Client: The target is the transcriptional regulator MraZ from Bacillota: MFMGEFNHTIDVKGRLIIPSRFREELGQEFVMTKGLDGCLFVFPQNEWESFQGKLKTLPLINKDARKFSRFFMAGAAPCEMDKQGRTLIPATLREFAQMKKEVVLTGMADRIEIWSKEKWIENNSYEDMDDIAASMQELGLSI

The starting minibinder is: SESEELSRSGFRILSERIEEYFARESLSPEDVETLRALIDLMGVSASFRAAAAILRERLEERLNQ

A model of the two together, with the target as the first chain:
């Protein structure tokens, strides 16, 4: 189970130190892909397989369902940790997440999320009750 | 941005499928497994995590009948 918030930086080669608390559960080989809200998702191999299984439940005859699944699948890259606990964030994923130097890693139980510092600050306001009500109304759900 | 637009389109699909399952008169074990997976996908976004929790509670209420 991944938990916590960690502030780090990306080096000039695009490498990031994985917090030591995350390393055992993440494993030496893992998957990084595009995340929602402009972050990156990082999955242990077993959790990546579980996530793919959930994506397979979407009705692929629907064009929007295909786009949603393709968003995660086409962006996915196999990654690994080096001896110093660093991983290379692929350049295409760094561009997608608008990463500069400062990043935030957050534990989200089954996955790690990596945010640019700027995006993290921008998205901190989404958890108040008014934002929840707006989200439910947008989805056609009554409160 | 493309990520935000894709997120909204995808969650609209998830919402439609979820309500379709809840509208059924009965849910097979496979239906329940699929519905749980759809609700879990909704919860991967911070924007809809609370909505996913509410839907999960609604499913449990349904299953206790």
């Amino acid at each position: 189970m991944f938990m916590g918030e960690f502030n780090h930086t990306i080096d000039v080669k695009g490498r990031l130190i994985i917090p030591s608390r995350f390393r055992e559960e993440l494993g030496q080989e893992f998957v990084m892909t595009k995340g929602l809200d402009g972050c990156l998702f990082v999955f242990p191999q077993n959790e990546w397989e579980s996530f793919q299984g959930k994506l397979k439940t979407l009705p692929l005859i629907n064009k929007d369902a295909r786009k949603f699944s393709r968003f995660f699948m086409a962006g996915a890259a196999p990654c690994e940790m080096d001896k110093q606990g660093r991983t290379l964030i692929p350049a295409t994923l760094r561009e997608f997440a608008q990463m500069k130097k400062e990043v935030v890693l957050t534990g989200m139980a089954d996955r790690i999320e990596i945010w640019s510092k700027e995006k993290w600050i921008e998205n901190n306001s989404y958890e108040d009750m008014d934002d929840i009500a707006a989200s439910m109304q947008e989805l056609g759900l009554s409160i | 941005s493309e990520s935000e637009e894709l997120s909204r389109s995808g969650f609209r699909i998830l919402s439609e499928r979820i309500e379709e399952y809840f509208a059924r008169e009965s849910l097979s074990p496979e239906d329940v497994e699929t519905l749980r997976a759809l609700i879990d996908l909704m919860g991967v976004s911070a924007s809809f995590r609370a909505a996913a929790a509410i839907l999960r509670e609604r499913l449990e209420e349904r299953l206790n009948q």

Consultant: All structures and outcomes here are computed, so each verdict rests on prediction rather than assay.

Client: How does S47R affect the binder's recognition of the target?

Consultant: Predicted recognition is essentially the same. The starting design has no reliable placement on MraZ, and Arg47, in the binder's loop, only grazes target Asp37 and Ser135. The start remains our template, the design each mutant is built on and compared with.

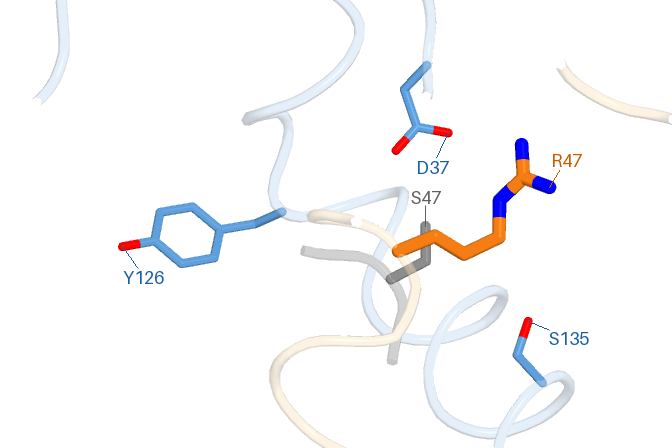
S47R near target Asp37, Tyr126 and Ser135, with the old side chain gray, the new one orange and target residues blue. These views use one predicted model apiece and draw its polar contacts as dashes; the description keeps to bonds found in a majority of the models.

Client: Is the S47I/A50W/I54F mutant tighter or looser than the template?

Consultant: Neither; predicted affinity is about level. Binder Ile47 brushes target Ile132 and Ser135, while in the third helix Trp50 rests on target Ile132 and Phe54 on target Ile143. These hydrophobic contacts bring no net gain, so the template stays.

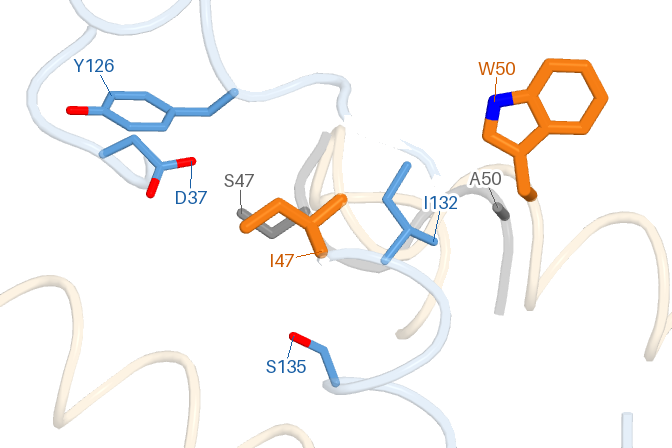
S47I/A50W with target Asp37, Tyr126, Ile132 and Ser135.

Client: True or false: S47L strengthens binding.

Consultant: False; predicted binding weakens. Neither serine nor leucine at this loop position gives a dependable pose, so contacts cannot explain the drop.

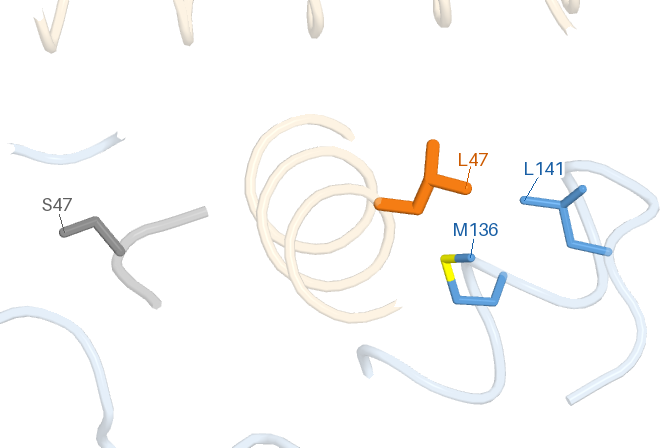
S47L with target Met136 and Leu141, the old binder laid onto the new pose.

Client: What does S45Y do to affinity?

Consultant: It reduces predicted affinity. A small loop serine becomes a bulky aromatic residue, and the binder's placement remains uncertain.

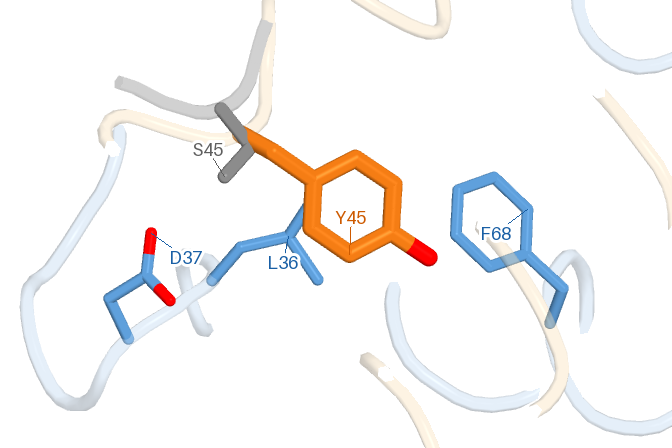
S45Y with target Leu36, Asp37 and Phe68.

Client: Would G10D/I13Y/L41E bind better or worse than the template?

Consultant: Worse, as modelled. The first helix gains an acid and an aromatic ring, and the second trades a hydrophobic leucine for another acid. With no settled pose, the cause is unclear.

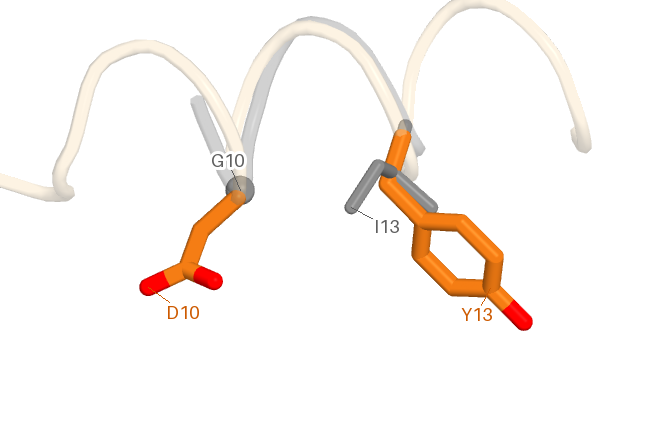
G10D/I13Y, the old binder laid onto the new pose, with no target residue close enough to draw.

Client: How does L6M/I13E/R49L affect recognition?

Consultant: Recognition is predicted to suffer. Methionine and glutamate enter the first helix, and leucine replaces an arginine in the third. The binder becomes more negative and still has no trustworthy contacts to interpret.

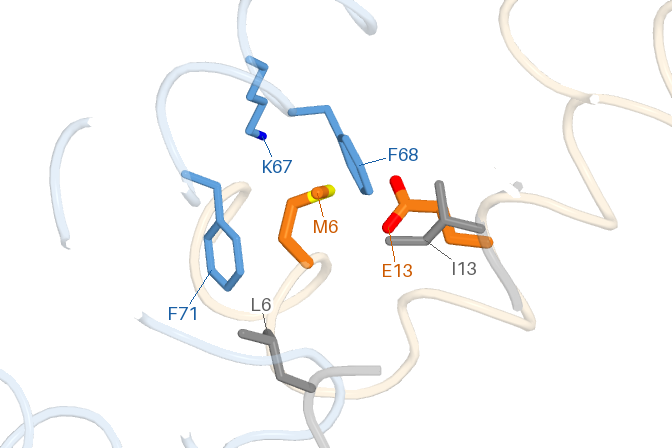
L6M/I13E with target Lys67, Phe68 and Phe71, the old binder laid onto the new pose.

Client: Is R8M/S45N/R49A a tighter or a looser binder?

Consultant: Looser, by prediction. The first and third helices each lose an arginine, and the loop serine becomes an amide. Placement is again unresolved, and no single substitution can be blamed.

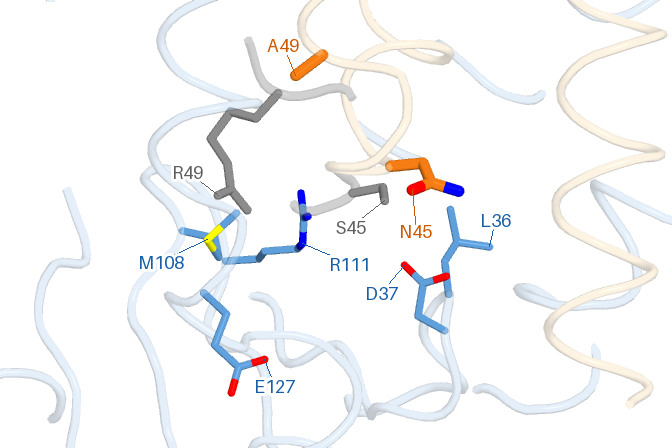
S45N/R49A with target Leu36, Asp37, Met108, Arg111 and Glu127.

Client: True or false: S7F/I13T/L41W improves binding.

Consultant: False; computed binding gets weaker. Large aromatics enter the first and second helices, and binder Ile13 becomes a smaller, polar threonine. No convincing pose emerges, and the starting design is still the template.

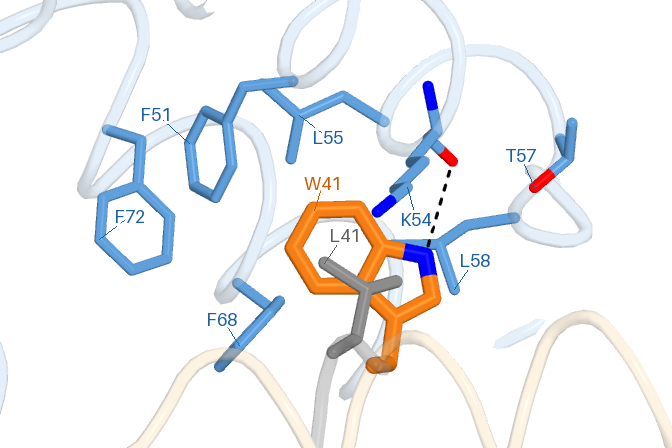
L41W with target Phe51, Lys54, Leu55, Thr57, Leu58, Phe68 and Phe72.

Client: What does A46R do to affinity?

Consultant: It raises predicted affinity. With alanine at this loop position the binder has no clear placement; with Arg46 it has one. The arginine lies against target Met108 and Trp120 and forms a salt bridge with target Glu113. It probably anchors the loop, its long side chain covering nonpolar surface while its positive tip meets the acid. This mutant becomes the template.

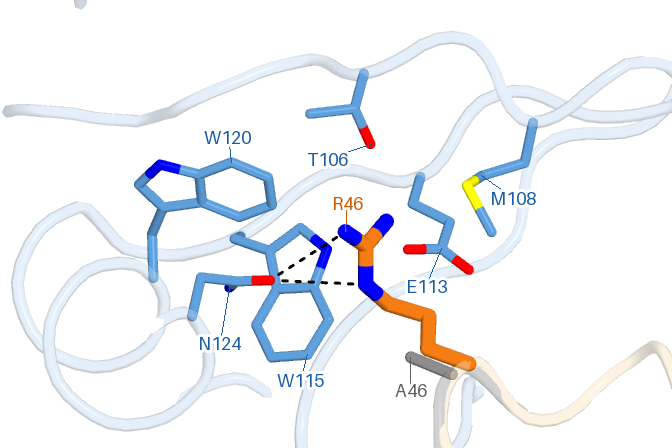
A46R with target Thr106, Met108, Glu113, Trp115, Trp120 and Asn124.

Client: Would F11P/E20A/F48Y bind better or worse than that template?

Consultant: Better, the prediction says. In the loop, Phe48 sits against target Ser135 and Leu139; Tyr48 gives up Leu139 but keeps Ser135 and hydrogen-bonds to it, as its added hydroxyl would allow. In the first helix, Phe11 packs against target Leu36 and Phe68, which Pro11 only skims, and position 20 has no lasting contact either way.

The pose also shifts. Binder Ser3 trades a hydrogen bond to the backbone of target Asp37 for one to target Lys34, and settles against that lysine and target Phe71. Binder Ser9 and Ile13 lose their packing with target Asp64 and Asn62, respectively. The credit cannot be divided, and all three substitutions carry forward.

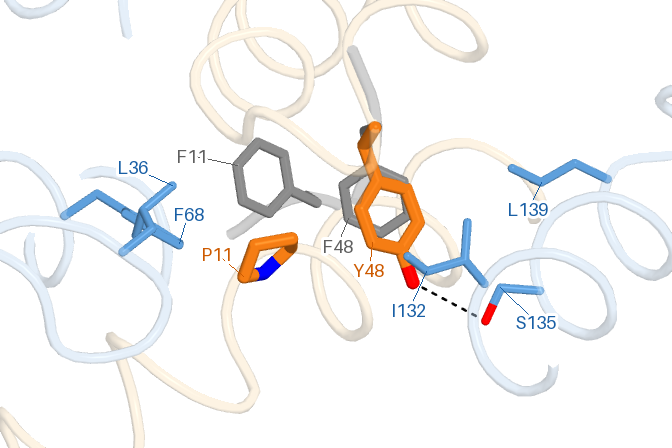
F11P/F48Y with target Leu36, Phe68, Ile132, Ser135 and Leu139.

Client: What is the effect of S45A on recognition?

Consultant: Predicted recognition suffers badly. Loop Ser45 only lightly touches target Leu36 and Asp37. Ala45 packs against that leucine, and binder Arg49 gains target Met108, but binder Tyr48 loses both its hydrogen bond and its packing with target Ser135. The serine may help hold the loop in a useful shape, and the template keeps it.

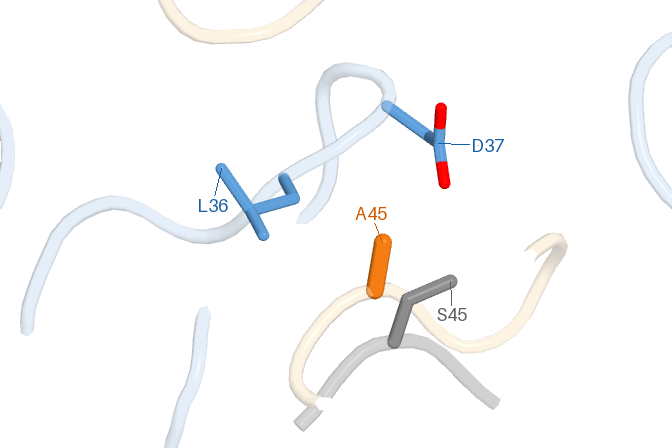
S45A with target Leu36 and Asp37.

Client: Is I13V/V44L/I54Y tighter or looser than the template?

Consultant: Looser, as computed. In the first helix, Val13 grazes target Asp64 just as isoleucine does. In the second, Leu44 exchanges valine's contact with target Leu36 for Phe72, keeping target Phe41, Phe51 and a backbone hydrogen bond to target Arg111. In the third, Tyr54 hardly reaches target Leu141, where Ile54 packs.

Elsewhere, binder Met42 gains target Leu139, but Ser47 leaves target Ile132 and Tyr48 loses its hydrogen bond to target Ser135. Those loop losses may explain the decline. The template is unchanged.

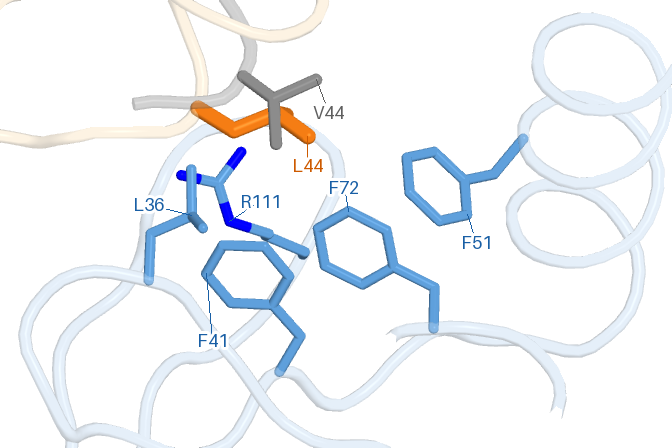
V44L with target Leu36, Phe41, Phe51, Phe72 and Arg111.

Client: True or false: E4Q/S47V/I54A strengthens binding.

Consultant: False; predicted binding is far weaker. In the template, first-helix Glu4 brushes target Phe96 and Gln98, Ser47 rests on target Ile132, and Ile54 on target Leu141. The mutant has no reliable pose at all. A branched residue in the loop or lost hydrophobic bulk at position 54 could contribute, but neither is tested alone.

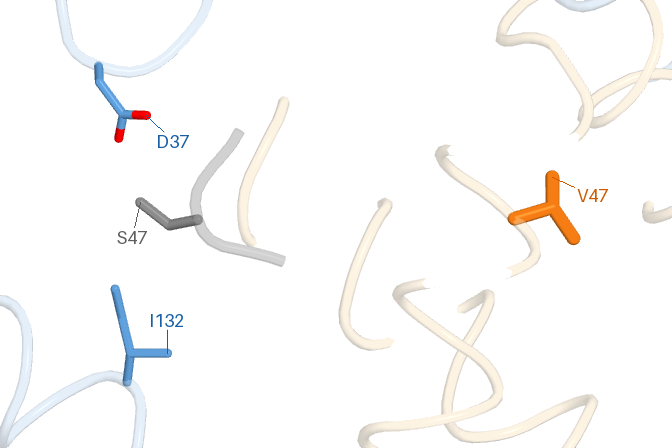
S47V with target Asp37 and Ile132, the mutant laid onto the template's pose.

Client: What does S47K do to affinity?

Consultant: It sharply reduces expected affinity. Lysine replaces the small serine lying against target Ile132, and the binder loses its defined placement. Larger residues seem to offer nothing here, although arginine is tolerated in the poorly placed starting design. Ser47 stays.

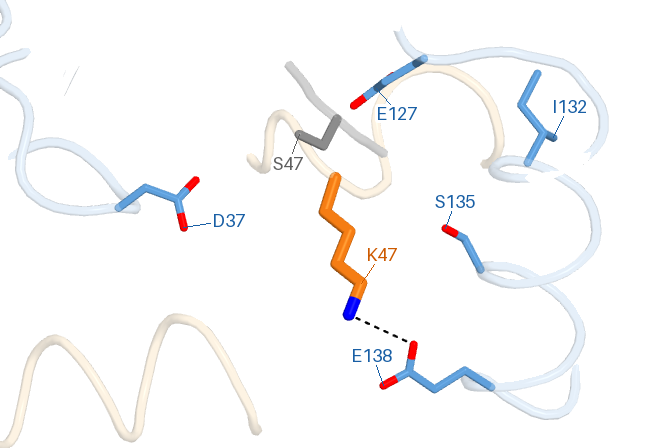
S47K with target Asp37, Glu127, Ile132, Ser135 and Glu138.

Client: Would T34V/V44L/I54Y bind better or worse than the template?

Consultant: Far better, by prediction. In the second helix, Val34 keeps threonine's contact with target Pro59 and adds target Asn62. Leu44 again trades target Leu36 for Phe72 alongside Phe41 and Phe51, an aromatic patch suited to a nonpolar side chain. This time Tyr54 preserves the packing with target Leu141. Binder Ala37 moves from target Leu58 to Pro59, Ser45 settles on target Leu36, and Arg46 gains a backbone hydrogen bond to target Asp37.

V44L/I54Y loses with I13V and wins with T34V, so adding Val34, retaining Ile13, or both appear to matter. This mutant becomes the template.

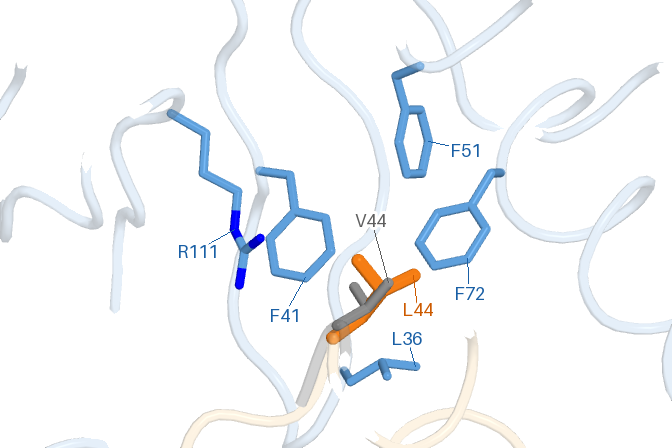
V44L with target Leu36, Phe41, Phe51, Phe72 and Arg111.

Client: How does S45A affect recognition on this template?

Consultant: Modelled recognition suffers greatly. Binder Ser45 now packs against target Leu36 and hydrogen-bonds to target Asp37; alanine, lacking the hydroxyl, keeps only the packing. Binder Arg46 loses target Met108 and its salt bridge to Glu113, while Tyr48 switches its hydrogen bond from target Ser135 to Glu138. Again the serine seems to position its neighbours, and it is retained.

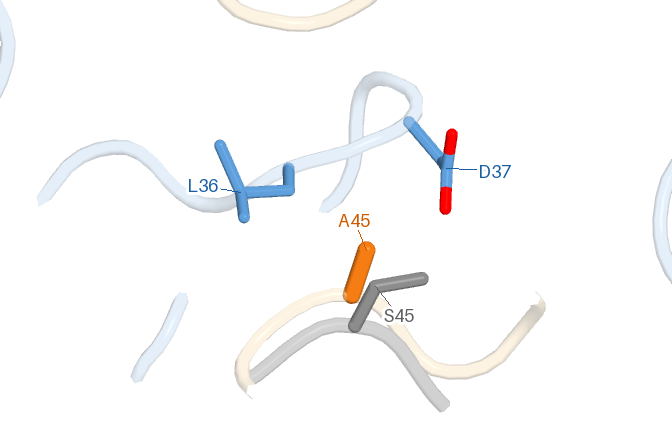
S45A with target Leu36 and Asp37.

Client: Which design is best overall?

Consultant: The one carrying F11P/E20A/T34V/V44L/A46R/F48Y/I54Y, which has a confidently modelled interface and is predicted to bind far better than the start: SESEELSRSGPRILSERIEAYFARESLSPEDVEVLRALIDLMGLSRSYRAAAAYLRERLEERLNQ

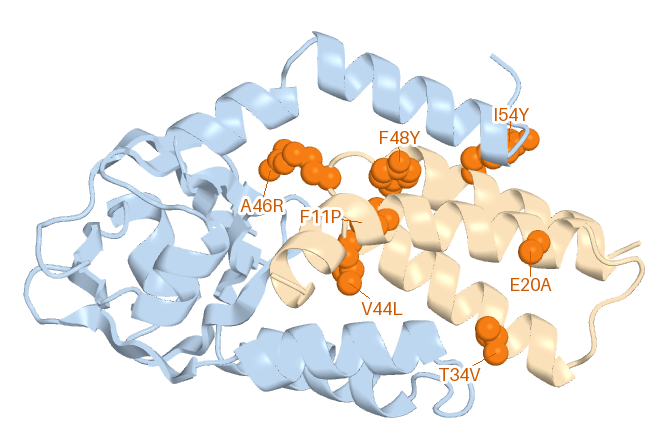
The whole final complex, target pale blue and binder pale orange, with side chains that differ from the start as orange spheres.

Client: What does this target want from a binder?

Consultant: The predictions favor a loop with arginine at 46, reaching target Glu113, Met108 and Trp120, flanked by serines: Ser45 bonding to target Asp37, and Ser47 fitting against target Ile132 and Asn123. Single substitutions support those three choices.

Evidence from combined substitutions favors tyrosine at 48 for a hydrogen bond to target Ser135, leucine at 44 among the target's phenylalanines, valine at 34 against target Pro59 and Asn62, and a side chain at 54 large enough to pack with target Leu141. In the final model, binder Leu6, Leu14 and Leu41 also cover target Phe68, Ser3 and Ser7 hydrogen-bond along target Lys34 to Gly38, and Arg17 pairs with target Asp64, though none is tested alone.

The predictions argue against alanine or tyrosine at 45, lysine or leucine at 47, and new packing elsewhere that comes at the cost of the loop's polar contacts.